Changing a minibinder against flagellar FliJ

The target is the flagellar FliJ protein of Duganella sacchari.

Target sequence: MSGADLRGFRYALAPLLERQRWQLEAQQRQLAVQQQAIARDAAHQRALEQRYRAFGEASGRELTAGFDLARHQRHLAYLAQLRGEILGVAAELEFKREQEREQRVLCQQLQCKLDLLEQHREQAAADYGQQQASRIASEMDREWMARRVWHAQTEPQA

Starting binder: MSLAEEAVEEIFEVMLAPLAKVVSQRRLDRRERIALFSLYLATIRKAARRGGIDSSGFDEEFLRYLRRYDPEVVEAVKELARRLE

The predicted pose of the binder on its target:
């Protein structure tokens, strides 16, 4: 409550607290990079799927207009190739998402450790403040007693 | 496997959409229908073998559709597709 209650407080584990902060920040940056890579790959997958659908529709229109089976066979071969690319990208994305889930767990663990250290620091500060208040009260009591003894020694009897 | 099968089924449906459109919008005689359907079945089988995937599930789905739509050509389509592979 009072800022004067915490004057002189030094947290014994401050170096550990700073190391945990740095570790968490580093892991969070790595997670952000992975999330950006996943977003780019997901956009690429969507583009391939859109191209696959558009090409299939165009191939159908051409076949309807001209009924050229040799040309359509080449179109189907290309569609099969695009299908393979889409499946490959989907597999790579699943792998990256699994890695991202693991990275999230690590960030959560580091955050939990940091929270515990911060709670410990808060408790240590509260304990220090309570000890300081008790010491000040004891000093005031001794000073009050010294005054009473001095007055009793020097005060005319009454 | 299960997610890969679902993705392949969706891609297969997109491939079949042009086929359904052509058949509905263009009057094809019997010979033309056999040639077109055989081309699709052979293409599905070739793509599956190239990818190392068992094609039997896709074959059955395509043939089930064909039996409903154009039962008269089913056996000729199967025979011609086998030669085109």
């Amino acid at each position: 409550m009072s800022g004067a209650d915490l004057r002189g407080f030094r947290y014994a584990l401050a170096p550990l607290l700073e190391r945990q902060r740095w570790q968490l920040e580093a892991q969070q940056r790595q997670l952000a990079v992975q999330q950006q890579a996943i977003a780019r790959d997901a956009a690429h997958q969507r583009a391939l799927e859109q191209r696959y659908r558009a090409f299939g529709e165009a191939s159908g229109r051409e076949l309807t207009a001209g009924f050229d089976l040799a040309r359509h066979q080449r179109h189907l071969a290309y569609l099969a190739q695009l299908r393979g690319e889409i499946l490959g990208v989907a597999a790579e994305l699943e792998f990256k998402r699994e890695q991202e889930r693991e990275q999230r767990v690590l960030c959560q663990q580091l955050q939990c450790k940091l929270d515990l250290l911060e709670q410990h620091r808060e408790q240590a500060a509260a304990d220090y403040g309570q000890q300081q208040a008790s010491r000040i009260a004891s000093e005031m009591d001794r000073e009050w007693m010294a005054r009473r003894v001095w007055h009793a020694q020097t005060e005319p009897q009454a | 496997m299960s997610l890969a099968e679902e993705a392949v089924e969706e891609i297969f449906e997109v491939m079949l959409a042009p086929l359904a459109k052509v058949v509905s919008q263009r009057r094809l005689d019997r010979r033309e229908r056999i040639a077109l359907f055989s081309l699709y079945l052979a293409t599905i089988r070739k793509a599956a073998r190239r990818g190392g995937i068992d094609s039997s599930g896709f074959d059955e789905e395509f043939l089930r559709y064909l039996r409903r739509y154009d039962p008269e050509v089913v056996e000729a389509v199967k025979e011609l597709a086998r030669r085109l592979e």

The structures and binding effects described here are computed predictions, and experiments might show something different.

1. What happens if E32R reverses a charge in the binder's second helix? Prediction: The change is expected to hurt. Binder Glu32 rests against target Phe67, whereas the arginine version cannot be placed on the target with confidence. That leaves no new contacts to explain the setback, and the starting design remains the running best.

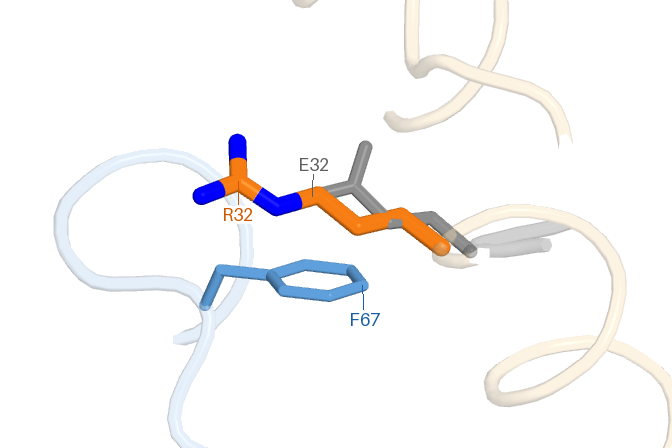
E32R beside target Phe67, with the old side chain in gray, the new one in orange and the target in blue. In every panel, a dashed line is a polar contact in that particular model; the text counts only contacts that most of the models share.

2. How does the binder respond to L36K, a turn further along that helix? Prediction: This is predicted to be severely damaging, and it is dropped. Binder Leu36 lies against target Phe67 and Leu69, and with lysine no reliable arrangement emerges. A likely reason is that these nonpolar neighbours cannot compensate a charged group for the water it would lose.

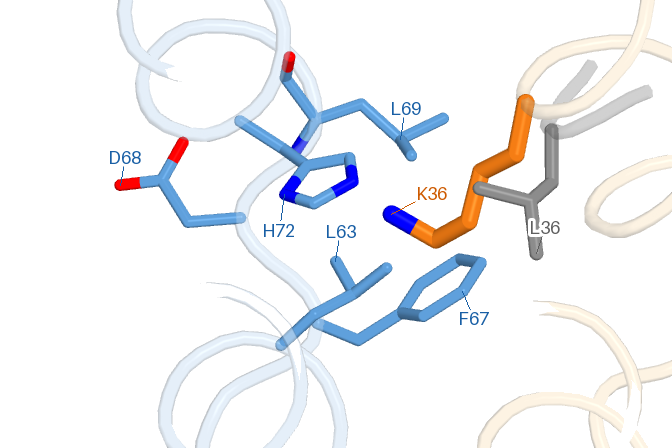
L36K laid onto the earlier design's pose, near target Leu63, Phe67, Leu69 and His72.

3. What of M15I, V22R, R30E and K46R together? Prediction: The set is expected to hurt, so the running best stands. Beforehand, binder Val22 meets target Leu63 and Thr64, and binder Met15 grazes target Tyr52, Leu76, Leu79 and Ala80. Binder Lys46 just reaches target Gln73, while binder Arg30 has no lasting partner. Afterwards, the binder's placement is uncertain. A long, charged arginine may suit Val22's site poorly, but no single change can be blamed.

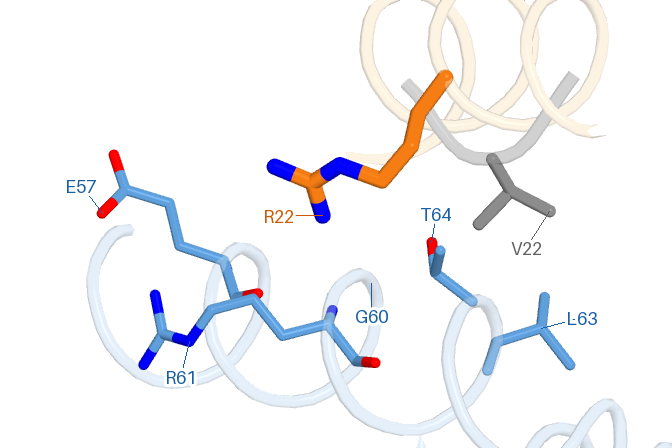
V22R laid onto the earlier design's pose, near target Arg61, Leu63 and Thr64.

4. What does P18I do in the binder's first helix? Prediction: It is expected to help. Both proline and isoleucine sit against target Gly56. Elsewhere, binder Glu10 gains contact and a salt bridge with target Arg83, and binder Ile11 gains target Ala80. Glycine has no side chain, so isoleucine may cover the exposed helix surface better, and removing proline may also let the binder's helix settle differently. P18I is carried forward.

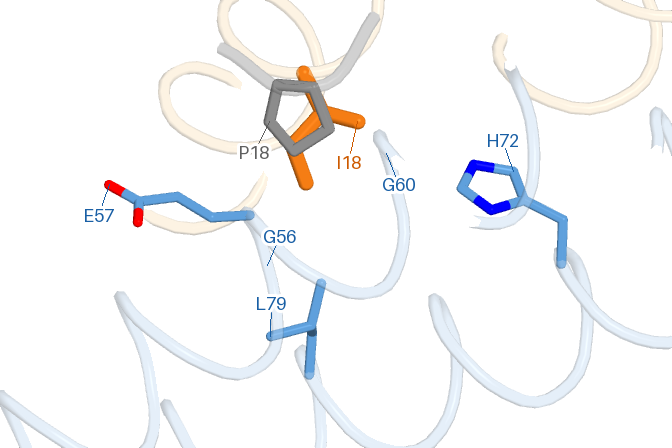
P18I with target Gly56, Glu57, Gly60, His72 and Leu79.

5. Does moving a side chain's branch point, as in I11L, matter? Prediction: The change is predicted to be advantageous. In the running best, binder Ile11 touches target Ala80, and leucine keeps that contact while adding target Leu79. The two side chains are equal in size and similarly greasy, which points to shape: branching farther from the backbone seems to fit this nonpolar patch better. The running best now carries P18I and I11L.

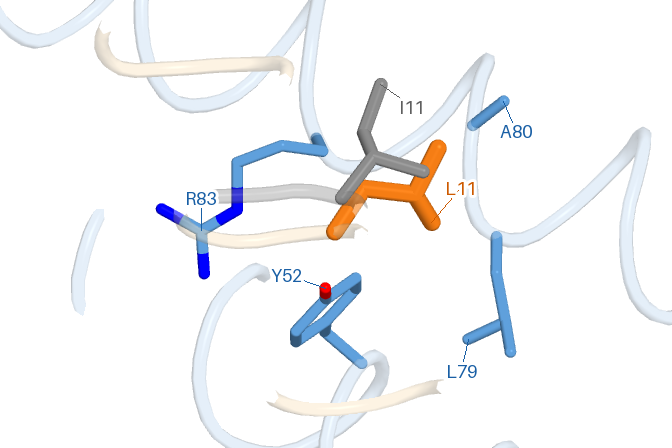
I11L among target Tyr52, Leu79, Ala80 and Arg83.

6. What comes of adding a carbon with V23L? Prediction: This is predicted to be tolerated, with no clear gain. Neither valine nor leucine at binder position 23 makes lasting contact with the target, so the extra bulk presumably has nothing to engage. Val23 stays.

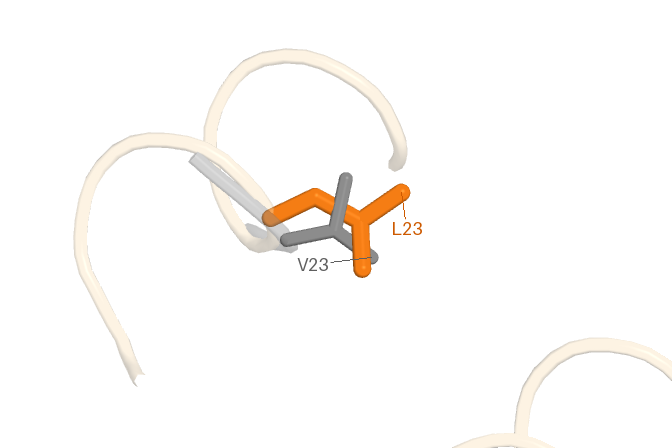
V23L, with no target residue near enough to be drawn.

7. How does the design fare with L11A? Prediction: Expect it to hurt badly. Binder Leu11 fits against target Leu79 and Ala80, whereas alanine only brushes target Tyr52 and Arg83. Binder Met15 also loses its contact with target Leu76. Alanine is a good helix former, but its methyl group is probably too short to fill this space, and the loss appears to loosen the neighbouring packing. Leu11 is retained.

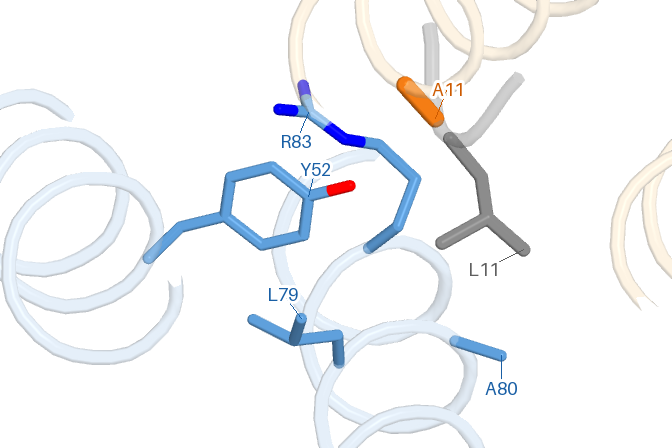
L11A among target Tyr52, Leu79, Ala80 and Arg83.

8. What if I18S puts a small polar residue in the first helix? Prediction: The change is predicted to be highly damaging. Binder Ile18 covers target Gly56, but the serine design has no dependable placement. Serine, like isoleucine, has the backbone NH that proline lacks, so removing proline is evidently not enough. The site seems to need nonpolar bulk, and Ile18 is kept.

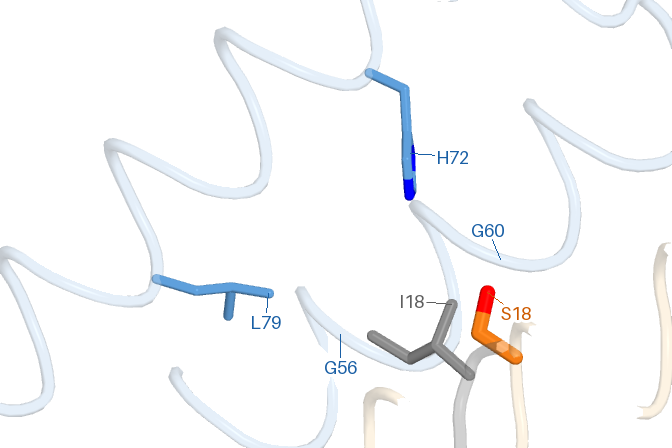
I18S with target Gly56, Gly60, His72 and Leu79.

9. Does a negative charge from Q25E shift the balance? Prediction: It is expected to make little difference. Binder Gln25 only skims target Thr64, and glutamate does the same. A side chain so lightly engaged probably stays surrounded by water, which accommodates either an amide or a carboxylate. The change is not kept.

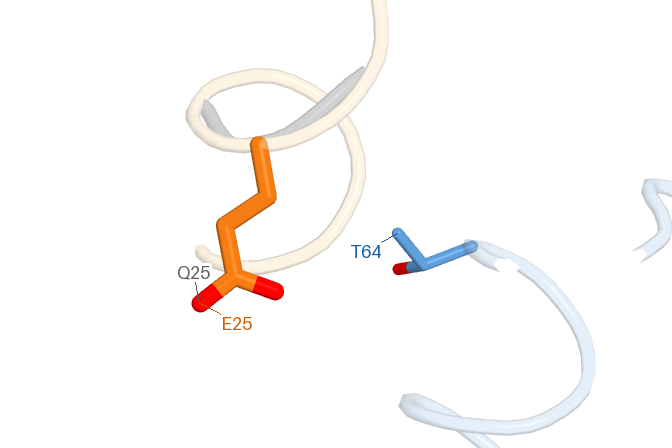
Q25E beside target Thr64.

10. And what about removing a negative charge, through E10Q? Prediction: The swap is predicted to be tolerated, leaving the design about level. Binder Glu10 has a backbone hydrogen bond with target Tyr52 and lies against target Arg83, forming a salt bridge. Glutamine loses the Tyr52 bond but stays against Arg83 and hydrogen bonds to it. A neutral polar partner may therefore serve this arginine about as well as a charged one. The running best keeps Glu10.

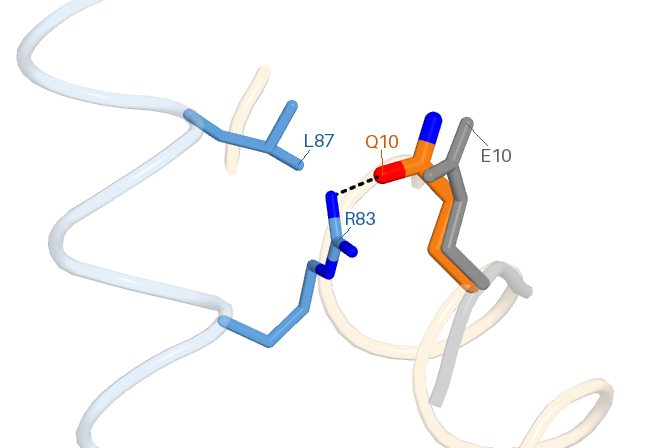
E10Q with target Arg83 and Leu87.

11. What follows when R26K exchanges one positive residue for another in the binder's loop? Prediction: It is expected neither to help nor to hurt. Like binder Arg26, lysine hydrogen bonds to the backbone of target Thr64 and leans on target Thr64 and Phe67. Both offer a flexible hydrocarbon stem ending in a hydrogen bond donor, which plausibly explains the tie. The running best is unchanged.

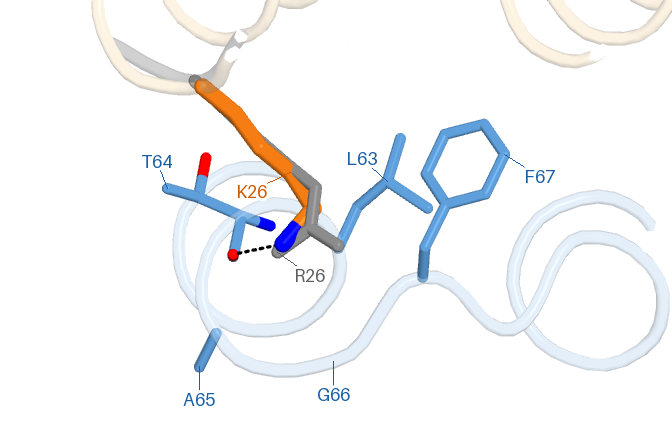
R26K beside the target stretch from Leu63 to Phe67.

12. Where do L3A, E6Q, L36R and L39Y together take the design? Prediction: The combination is expected to hurt greatly, and none of it is kept. In the running best, binder Leu3 contacts target Leu87, which binder Glu6 only grazes. Binder Leu36 meets target Phe67 and Leu69, and binder Leu39 meets target Gln73 and Leu76. The altered binder cannot be positioned reliably. A positive charge at position 36 recalls L36K and is a reasonable suspect, though the bulkier tyrosine or the other changes could contribute.

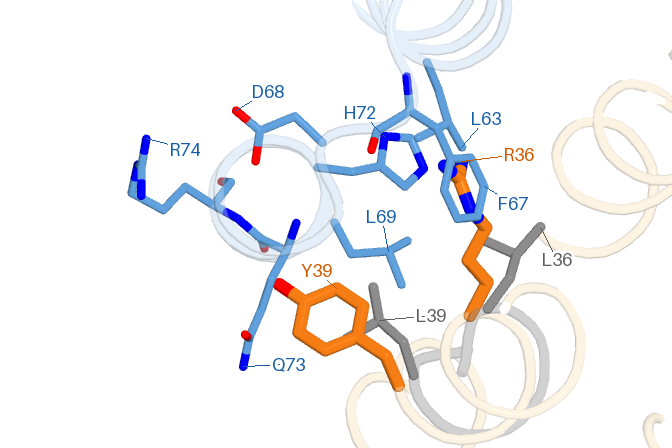
L39Y and L36R laid onto the earlier design's pose, near target Phe67, Leu69, His72 and Gln73.

13. What is the joint effect of E10D, K21R, R26L and E32R? Prediction: Together they are predicted to be advantageous, and all four enter the running best. Binder Asp10 keeps glutamate's contact and salt bridge with target Arg83, hydrogen bonds to target Tyr52 and adds a salt bridge to target Arg53. Where binder Lys21 has no regular partner, Arg21 bonds to the backbone of target Glu57, though it comes near the like charge of target Arg61. Binder Leu26 still touches target Thr64 but gives up the hydrogen bond and the contact with target Phe67. Binder Arg32 rests on that phenylalanine as glutamate does. Elsewhere, binder Gln25 settles against target Thr64 with a hydrogen bond, and binder Leu3 leaves target Leu87. The new polar links may outweigh the losses, but the credit cannot be divided. E32R alone is expected to hurt the starting design, so here it may either behave differently or be offset by its companions.

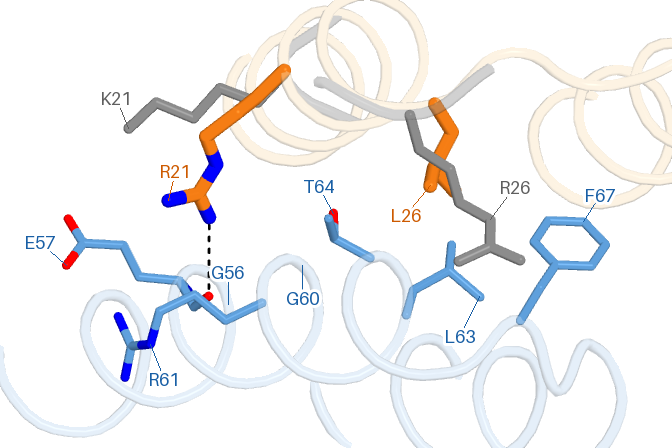
R26L and K21R with target Glu57, Arg61, Thr64 and Phe67.

14. What does a charge reversal in the first helix, E9R, bring? Prediction: No appreciable effect is expected. Although it adjoins Asp10, binder position 9 has no consistent contact with the target as either glutamate or arginine, so its charge probably matters little to the interface. Glu9 stays.

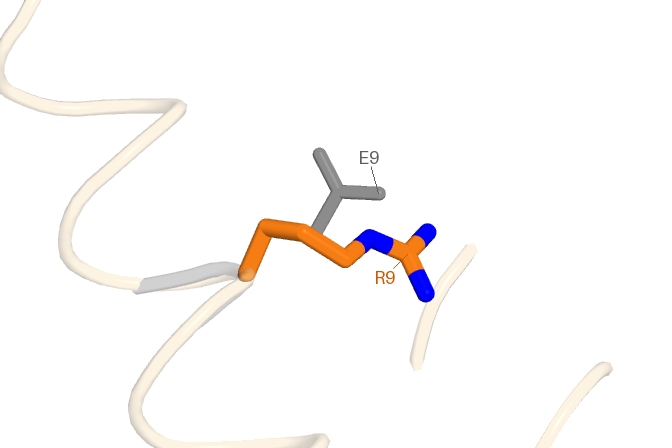
E9R, with no target residue near enough to be drawn.

15. How does V23L fare in the present running best? Prediction: Again it is predicted to be tolerated without clear benefit. Neither side chain at binder position 23 engages the target steadily. Binder Leu36 loses its contact with target Phe67, with no evident effect on the outcome. The change is not adopted.

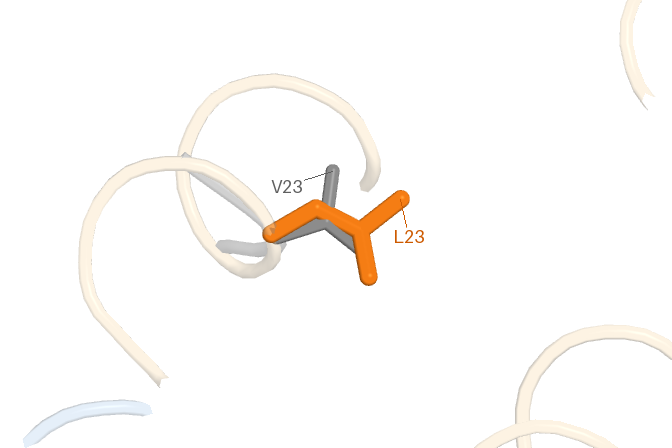
V23L in the updated binder, with no target residue near enough to be drawn.

The best design overall is design 13, which carries E10D, I11L, P18I, K21R, R26L and E32R. It is predicted to be far better than the start, and its interface is modelled with confidence.

Final binder: MSLAEEAVEDLFEVMLAILARVVSQLRLDRRRRIALFSLYLATIRKAARRGGIDSSGFDEEFLRYLRRYDPEVVEAVKELARRLE

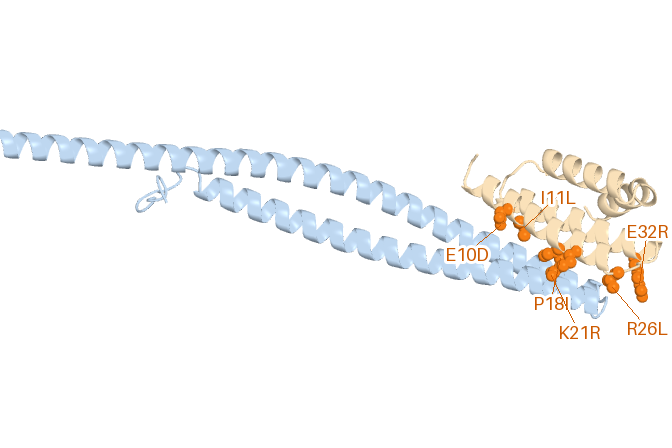
The whole final complex, with the target in pale blue, the binder in pale orange and the side chains that differ from the start as orange spheres.

What, then, does FliJ want from a binder? The predictions favor substantial nonpolar side chains along the first helix, most clearly leucine at binder position 11 against target Leu79 and Ala80, and isoleucine at 18 over target Gly56. Binder Val14, Met15 and Val22 extend that face. In the second helix, they favor keeping Leu36 by target Phe67. Binder Leu39 and Tyr40 cover target His72 and Leu76, though neither is tested alone.

Around this core, the predictions favor a polar partner for target Arg83 at binder position 10, where glutamate and glutamine fare alike and aspartate also reaches target Arg53. Binder Asp10, Arg21, Leu26 and Arg32 are supported only as a group, and the single changes at binder positions 9, 23 and 25 make little difference. The predictions argue against shrinking position 11, making 18 small and polar, or placing a positive charge at 36.